Side-chain replacements in a minibinder for MsrA

The target is peptide methionine sulfoxide reductase MsrA from Bacteroidales.

Target sequence: MLTVYFAGGCFWGTQHYFKQIKGVVNTCVGYANSTIPHPTYHEVCTGMTMAVEGVEVQYDPAVVSLEFLIELYFKSIDPTSLNRQGGDKGTQYRTGIYYTNAEQQHIIIDTVNRLAKDYDRPVVVEIMQLKNFYPAEEYHQDYLDKNPNGYCHIHPELFELARKANMQ

Starting binder sequence: SLEGMTKEELIDRRDEILEEIAEAAWELGISSQAVSAYYSGELPDVLTENEEFKEIYEEKISQIDPVEEALAQ

The two are predicted to dock like this:
């Protein structure tokens, strides 16, 4: 099992998206790269912690590659939108991919650079080392499983796309 | 002038400057990681190797500094 961290806006929708992908075996929502330890949801919402709403993604590399996960991730976001996804505006909603080693860093940079060529505006997805990750409060975990009609910035059709993508 | 700007206007101004950084990197054919330096305080290697971009980046960061000072009040 390998672990990588993604930020794609509100982590309720981002978590649910990754959970649909064959080869993703576990997910946890949380606050990444905070300037303070153990920030609360409300502290993150102030923007003062510089933390991003992120998802810890554990995947089986024999089933799904990191490159493929990044390709699917790009379909779930507007990669040209700075500090906003859907109706959610703030630095905590910025897009990003966070690595924990140099091999991940190289794969992420190469993949993002390749995908960016399909855009006519700057891709602003943050590529940065993961400095810390604090799991969010329990009620945030698996939120859209617990609340199927809850708020989601990701269009429902994209969950089906994610579910089917690695089945071929 | 930054005087009289609301917190929301200051945030928008900062994000506008960050977008200008991203556009400069794009125009020079460099990676989109330019904005990452703002959040980390570290310039990625691909950016430090381009002296033209480095000058632009440093100028844009100097424009962000007073906005951040205003936001901290």
């Amino acid at each position: 099992m390998l672990t990588v961290y993604f930020a794609g806006g509100c982590f309720w929708g981002t978590q649910h998206y990754f959970k649909q992908i064959k080869g993703v075996v576990n997910t946890c929502v949380g606050y990444a790269n905070s300037t303070i330890p153990h920030p609360t949801y409300h502290e993150v919402c102030t923007g003062m912690t510089m933390a991003v709403e992120g998802v810890e993604v554990q995947y089986d590399p024999a089933v799904v590659s990191l490159e493929f996960l990044i390709e699917l991730y790009f379909k779930s976001i507007d990669p040209t939108s700075l500090n906003r996804q859907g109706g959610d505006k703030g630095t905590q909603y910025r897009t990003g991919i966070y690595y924990t080693n140099a091999e991940q860093q190289h794969i992420i940079i190469d993949t993002v650079n390749r995908l960016a060529k399909d855009y006519d505006r700057p891709v602003v997805v943050e590529i940065m080392q993961l400095k810390n990750f604090y799991p969010a409060e329990e009620y945030h975990q698996d939120y859209l499983d617990k609340n199927p009609n809850g708020y989601c910035h990701i269009h429902p059709e994209l969950f089906e796309l994610a579910r089917k993508a690695n089945m071929q | 002038s930054l005087e009289g700007m609301t917190k929301e206007e200051l945030i928008d101004r900062r994000d506008e400057i960050l977008e200008e950084i991203a556009e400069a990197a794009w125009e020079l054919g460099i990676s989109s990681q330019a904005v990452s330096a703002y959040y980390s305080g570290e310039l990625p290697d691909v950016l430090t190797e381009n002296e033209e971009f480095k000058e632009i980046y440093e100028e844009k960061i100097s424009q962000i500094d007073p906005v951040e000072e205003a936001l901290a009040q």

All structures and binding outcomes here are computed, not measured.

The first candidate makes two replacements in the binder's first helix, Asp15Thr and Ala22Met. Asp15 hydrogen-bonds to target Asn83, and Ala22 rests against target Pro122. This variant is predicted to bind far less tightly than the starting design, which remains the incumbent, or best design so far. No reliable bound arrangement emerges. A lost hydrogen bond or crowding at the proline could be responsible.

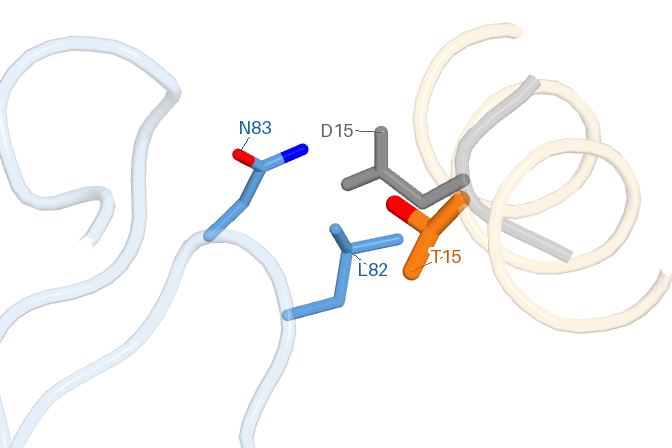
Asp15Thr overlaid on the earlier pose near target Leu82 and Asn83, with the old side chain gray, the new one orange and target residues blue. The close-ups each come from a single predicted structure, whose polar contacts are dashed; some don't hold up in repeat predictions, and the text doesn't count them.

The next candidate pairs Asp15Lys with Tyr39Ile. Tyr39, in the binder's second helix, lies against target Met50, Arg94 and Glu126 and, like Asp15, hydrogen-bonds to target Asn83. With both in place, predicted binding is much worse, and the pair is dropped. The new contacts are uncertain, but removing both partners of Asn83 may be costly.

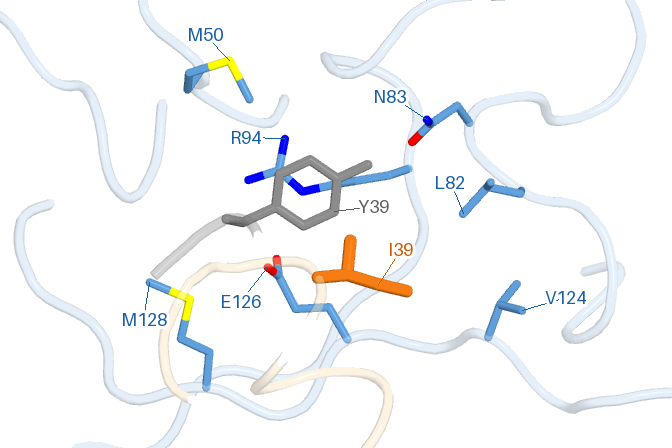
Tyr39Ile overlaid on the earlier pose among target Met50, Asn83, Arg94 and Glu126.

Asp15His and Glu23Met alter first-helix residues that touch target Asn83 and Pro122, respectively. Once they are introduced, the binder is predicted to become weaker, so the incumbent stays. Met23 keeps the proline contact, while His15 hydrogen-bonds to the backbone of target Leu82 instead of Asn83. Contacts also shift elsewhere, with binder Val35 meeting Leu82 as Leu18 leaves it, suggesting a less favorable seating.

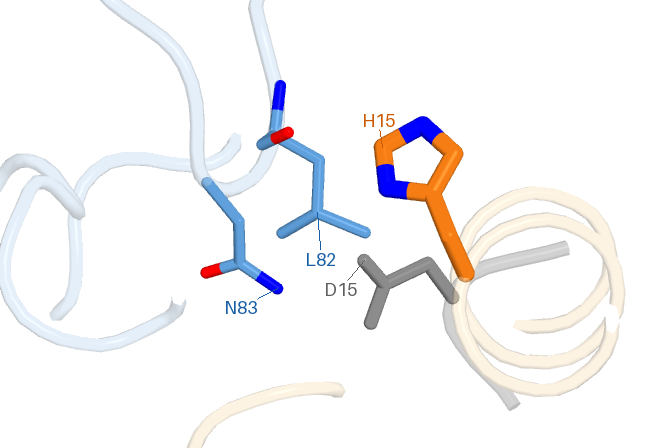
Asp15His beside target Leu82 and Asn83.

Asp12Pro and Arg14Glu also fall in the first helix, where Asp12 forms a salt bridge with target Lys89 and Arg14 grazes target Thr91. This candidate is expected to bind less tightly than the incumbent and is set aside. Its placement is unresolved. Proline cannot keep the salt bridge and tends to disrupt helices, though the charge reversal may also matter.

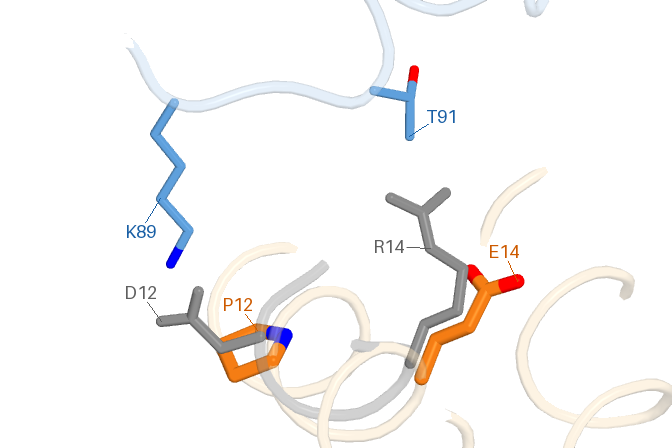
Asp12Pro and Arg14Glu with target Lys89 and Thr91.

Glu19Val changes a first-helix neighbor of target Leu82, and Gln33Ile a second-helix neighbor of target Ile127. With this pair, predicted binding is about the same, and the incumbent is retained. Val19 still meets Leu82, suggesting that this contact needs no charge, while Ile33 finds no lasting partner.

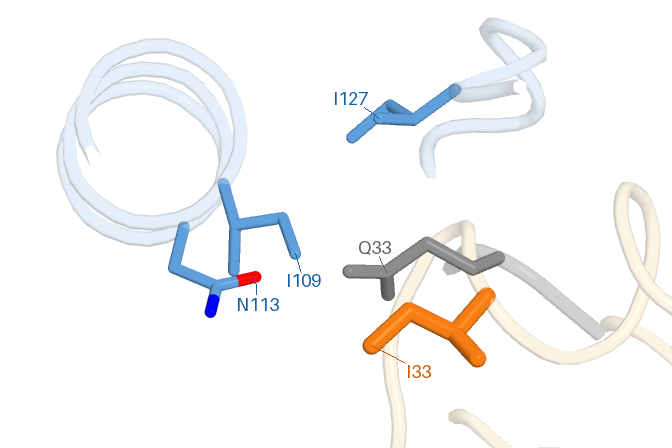
Gln33Ile near target Ile109, Asn113 and Ile127.

Asp15Glu and Tyr39Arg again replace the binder's hydrogen-bond partners for target Asn83. Once both are made, the binder is expected to be weaker, and neither is kept. The complex cannot be modelled with confidence. Glutamate preserves the charge but may reach too far, and arginine may be repelled by target Arg94.

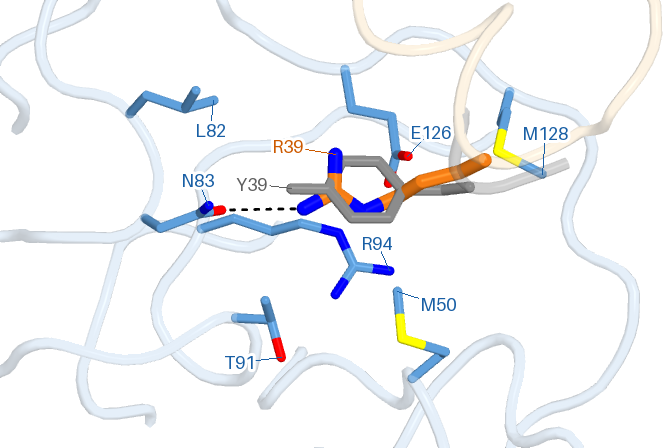
Tyr39Arg among target Met50, Asn83, Arg94 and Glu126.

The next candidate combines Trp26Phe and Ser32Val. First-helix Trp26 contacts target Ala116, Tyr119, Arg121 and Pro122, while Ser32, in a binder loop, touches target Val123. This variant is predicted to bind more tightly, and it becomes the incumbent. Phe26 lies along target Asp120, Arg121 and Pro122, and Val32 brushes a largely nonpolar target patch including Val112, Ala116 and Ile127. The smaller ring may fit better, or valine may suit that patch; their contributions cannot be separated.

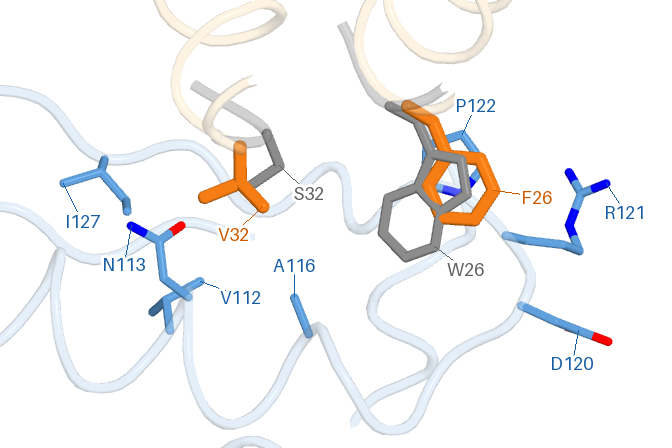
Trp26Phe and Ser32Val with target Val112, Asn113, Ala116 and Asp120 through Pro122.

Phe26Ile replaces the new ring lying along target Asp120 through Pro122. With this single change, predicted binding is far worse, so Phe26 stays. No dependable pose is found. Isoleucine is also hydrophobic, so the likely issue is shape: a short, branched side chain cannot cover the loop as a flat ring does.

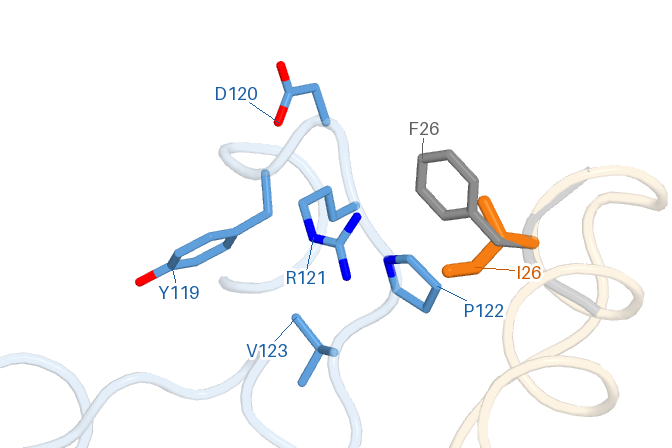
Phe26Ile overlaid on the earlier pose beside target Tyr119 through Val123.

Ala22Glu alters the small first-helix residue facing target Pro122. Once it is introduced, the binder is predicted to become much weaker, and alanine is retained. The bound arrangement is uncertain. Together with the earlier methionine candidate, this suggests too little room for a long side chain, and burying a charge could add to the cost.

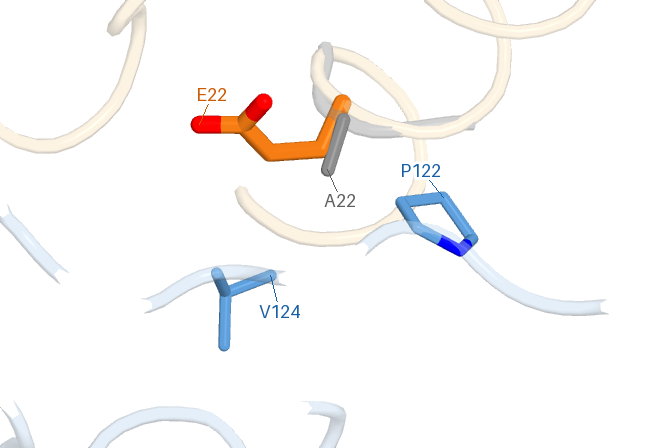
Ala22Glu near target Pro122 and Val124.

Ser31Gly and Gln33Leu come next. In the incumbent, loop residue Ser31 skims target Asn113, and Gln33 now leans on target Ile109. This candidate is expected to bind far more tightly, and both replacements are carried forward. Leu33 spans target Ile109 and Ile127, Gly31 still only skims Asn113, and binder Val32 settles against that asparagine. Leucine may fit the nonpolar pair in a way isoleucine did not in the earlier design, while glycine may let the loop adjust.

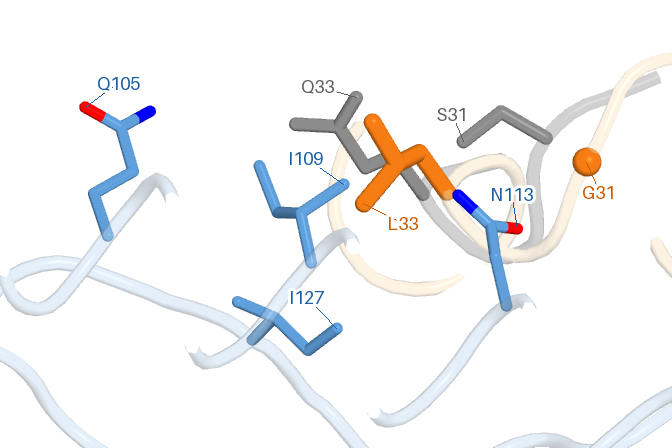
Gln33Leu and Ser31Gly with target Gln105, Ile109, Asn113 and Ile127.

Ile11Phe changes a first-helix residue that has no consistent contact with the target. With it in place, predicted binding improves, giving a new incumbent. Phe11 reaches Gly47 and Met48 in a target loop. The computed gain belongs to this replacement alone, probably because the larger side chain covers surface that isoleucine could not reach.

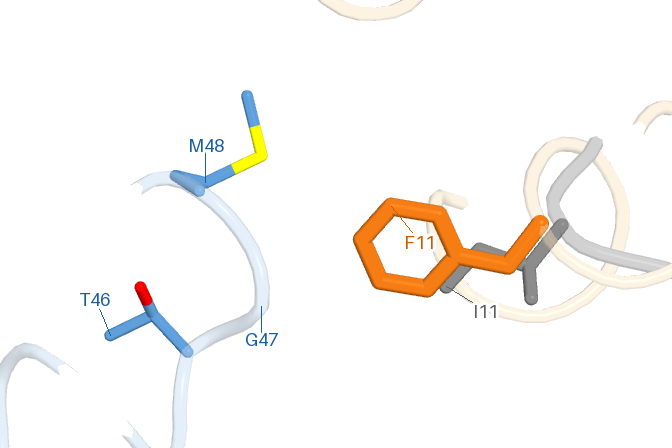
Ile11Phe beside target Thr46, Gly47 and Met48.

Asp15Ser and Leu18Phe replace first-helix residues that both touch target Leu82, with Asp15 also bonding to target Asn83. Once they are introduced, the binder is expected to be far weaker, and the pair is discarded. No trustworthy complex emerges. Serine may be too short for the hydrogen bond, or phenylalanine too bulky beside Leu82.

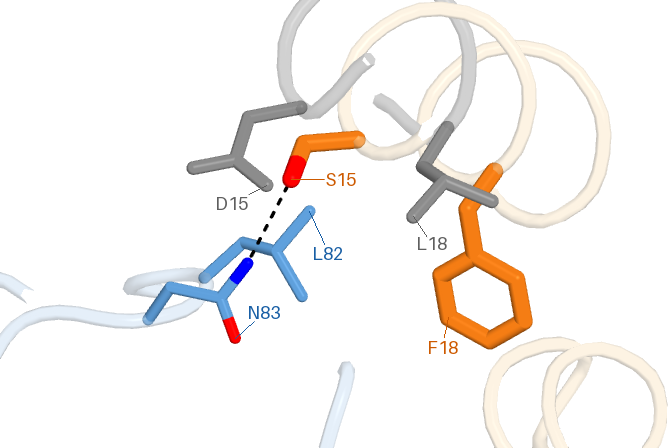
Asp15Ser and Leu18Phe with target Leu82 and Asn83.

Glu19Gln and Phe26Tyr alter the binder's contacts with target Leu82 and target Asp120 through Pro122, respectively. This variant is predicted to bind about as tightly as the incumbent, which stays. Tyr26 keeps the ring's contacts and adds hydrogen bonds to the backbone of target Tyr119 and Asp120. However, Gln19 touches Leu82 only lightly and binder Leu18 loses it, so gains and losses may cancel.

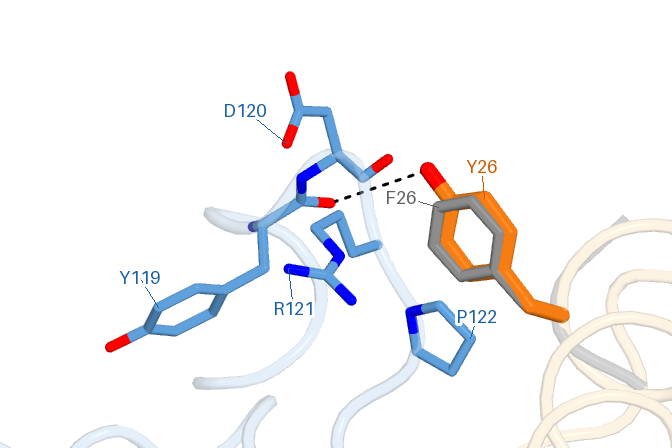
Phe26Tyr beside target Tyr119 through Pro122.

Phe26Met replaces the same ring on the target loop, while Pro66Ala changes a fourth-helix residue with no stable target partner. With both in place, predicted binding is worse, and neither is adopted. Met26 touches the same residues as the ring and Ala66 gains none, so the contacts do not explain the result. Methionine's flexibility or an effect of Ala66 on the fold might.

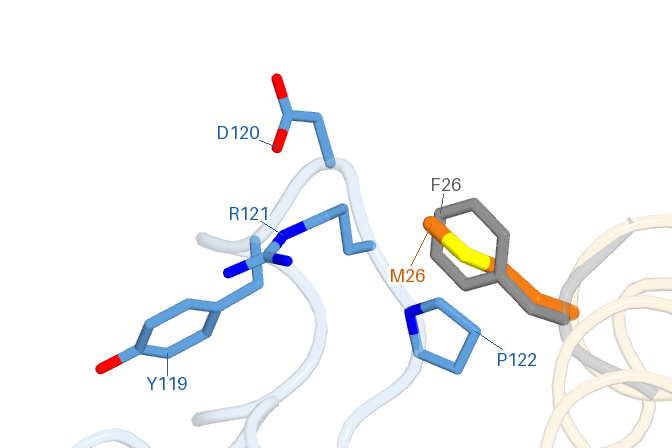
Phe26Met beside target Tyr119 through Pro122.

Phe26Tyr is now paired with Tyr39Met, changing the ring by target Pro122 and the residue touching target Met50, Asn83, Arg94 and Glu126. Once both are introduced, the binder is predicted to be neither clearly tighter nor weaker, and the incumbent stands. Tyr26 hydrogen-bonds to the backbone of target Asp120, while Met39 keeps only the Met50 and Glu126 contacts. Either both changes are nearly neutral or they offset each other.

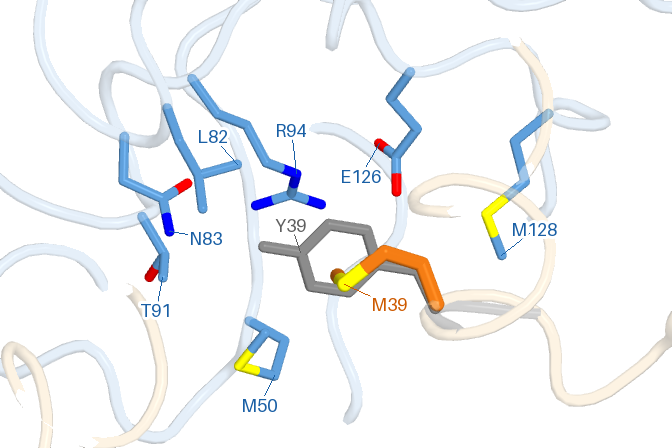
Tyr39Met among target Met50, Asn83, Arg94 and Glu126.

The best design overall carries Ile11Phe, Trp26Phe, Ser31Gly, Ser32Val and Gln33Leu. It is predicted to bind far better than the starting design, with a confidently modelled interface.

Final binder sequence: SLEGMTKEELFDRRDEILEEIAEAAFELGIGVLAVSAYYSGELPDVLTENEEFKEIYEEKISQIDPVEEALAQ

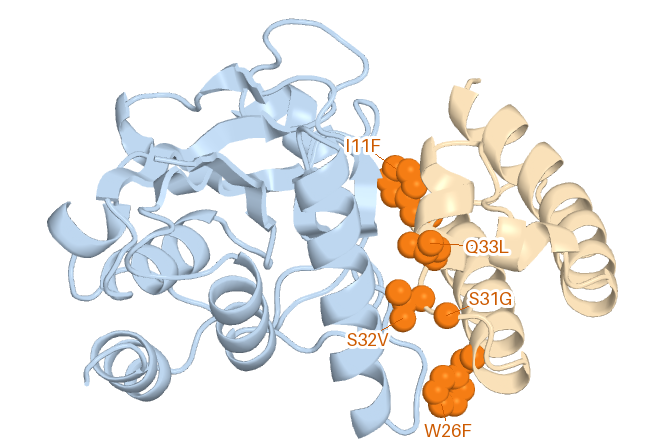
The whole final complex, with the target pale blue, the binder pale orange and side chains that differ from the start as orange spheres.

The predictions favor well-fitted nonpolar side chains around a preserved set of polar contacts. Binder position 11 benefits from phenylalanine against target Gly47 and Met48. Position 26 suits phenylalanine or tyrosine along target Asp120 through Pro122, with a small alanine nearby at 22. Gly31, Val32 and Leu33 are favored as a group, bringing nonpolar side chains to target Ile109, Val112 and Ile127.

The favored polar contacts join binder Asp12 to target Lys89, and binder Asp15 and Tyr39 to target Asn83. Every candidate that replaces Asp15 is predicted to be weaker, although each carries a second change. Position 19 appears more tolerant, and methionine may serve at 39. The predictions argue most directly against glutamate at 22 and isoleucine at 26, and more tentatively against other long side chains at 22, methionine at 26 and proline at 12.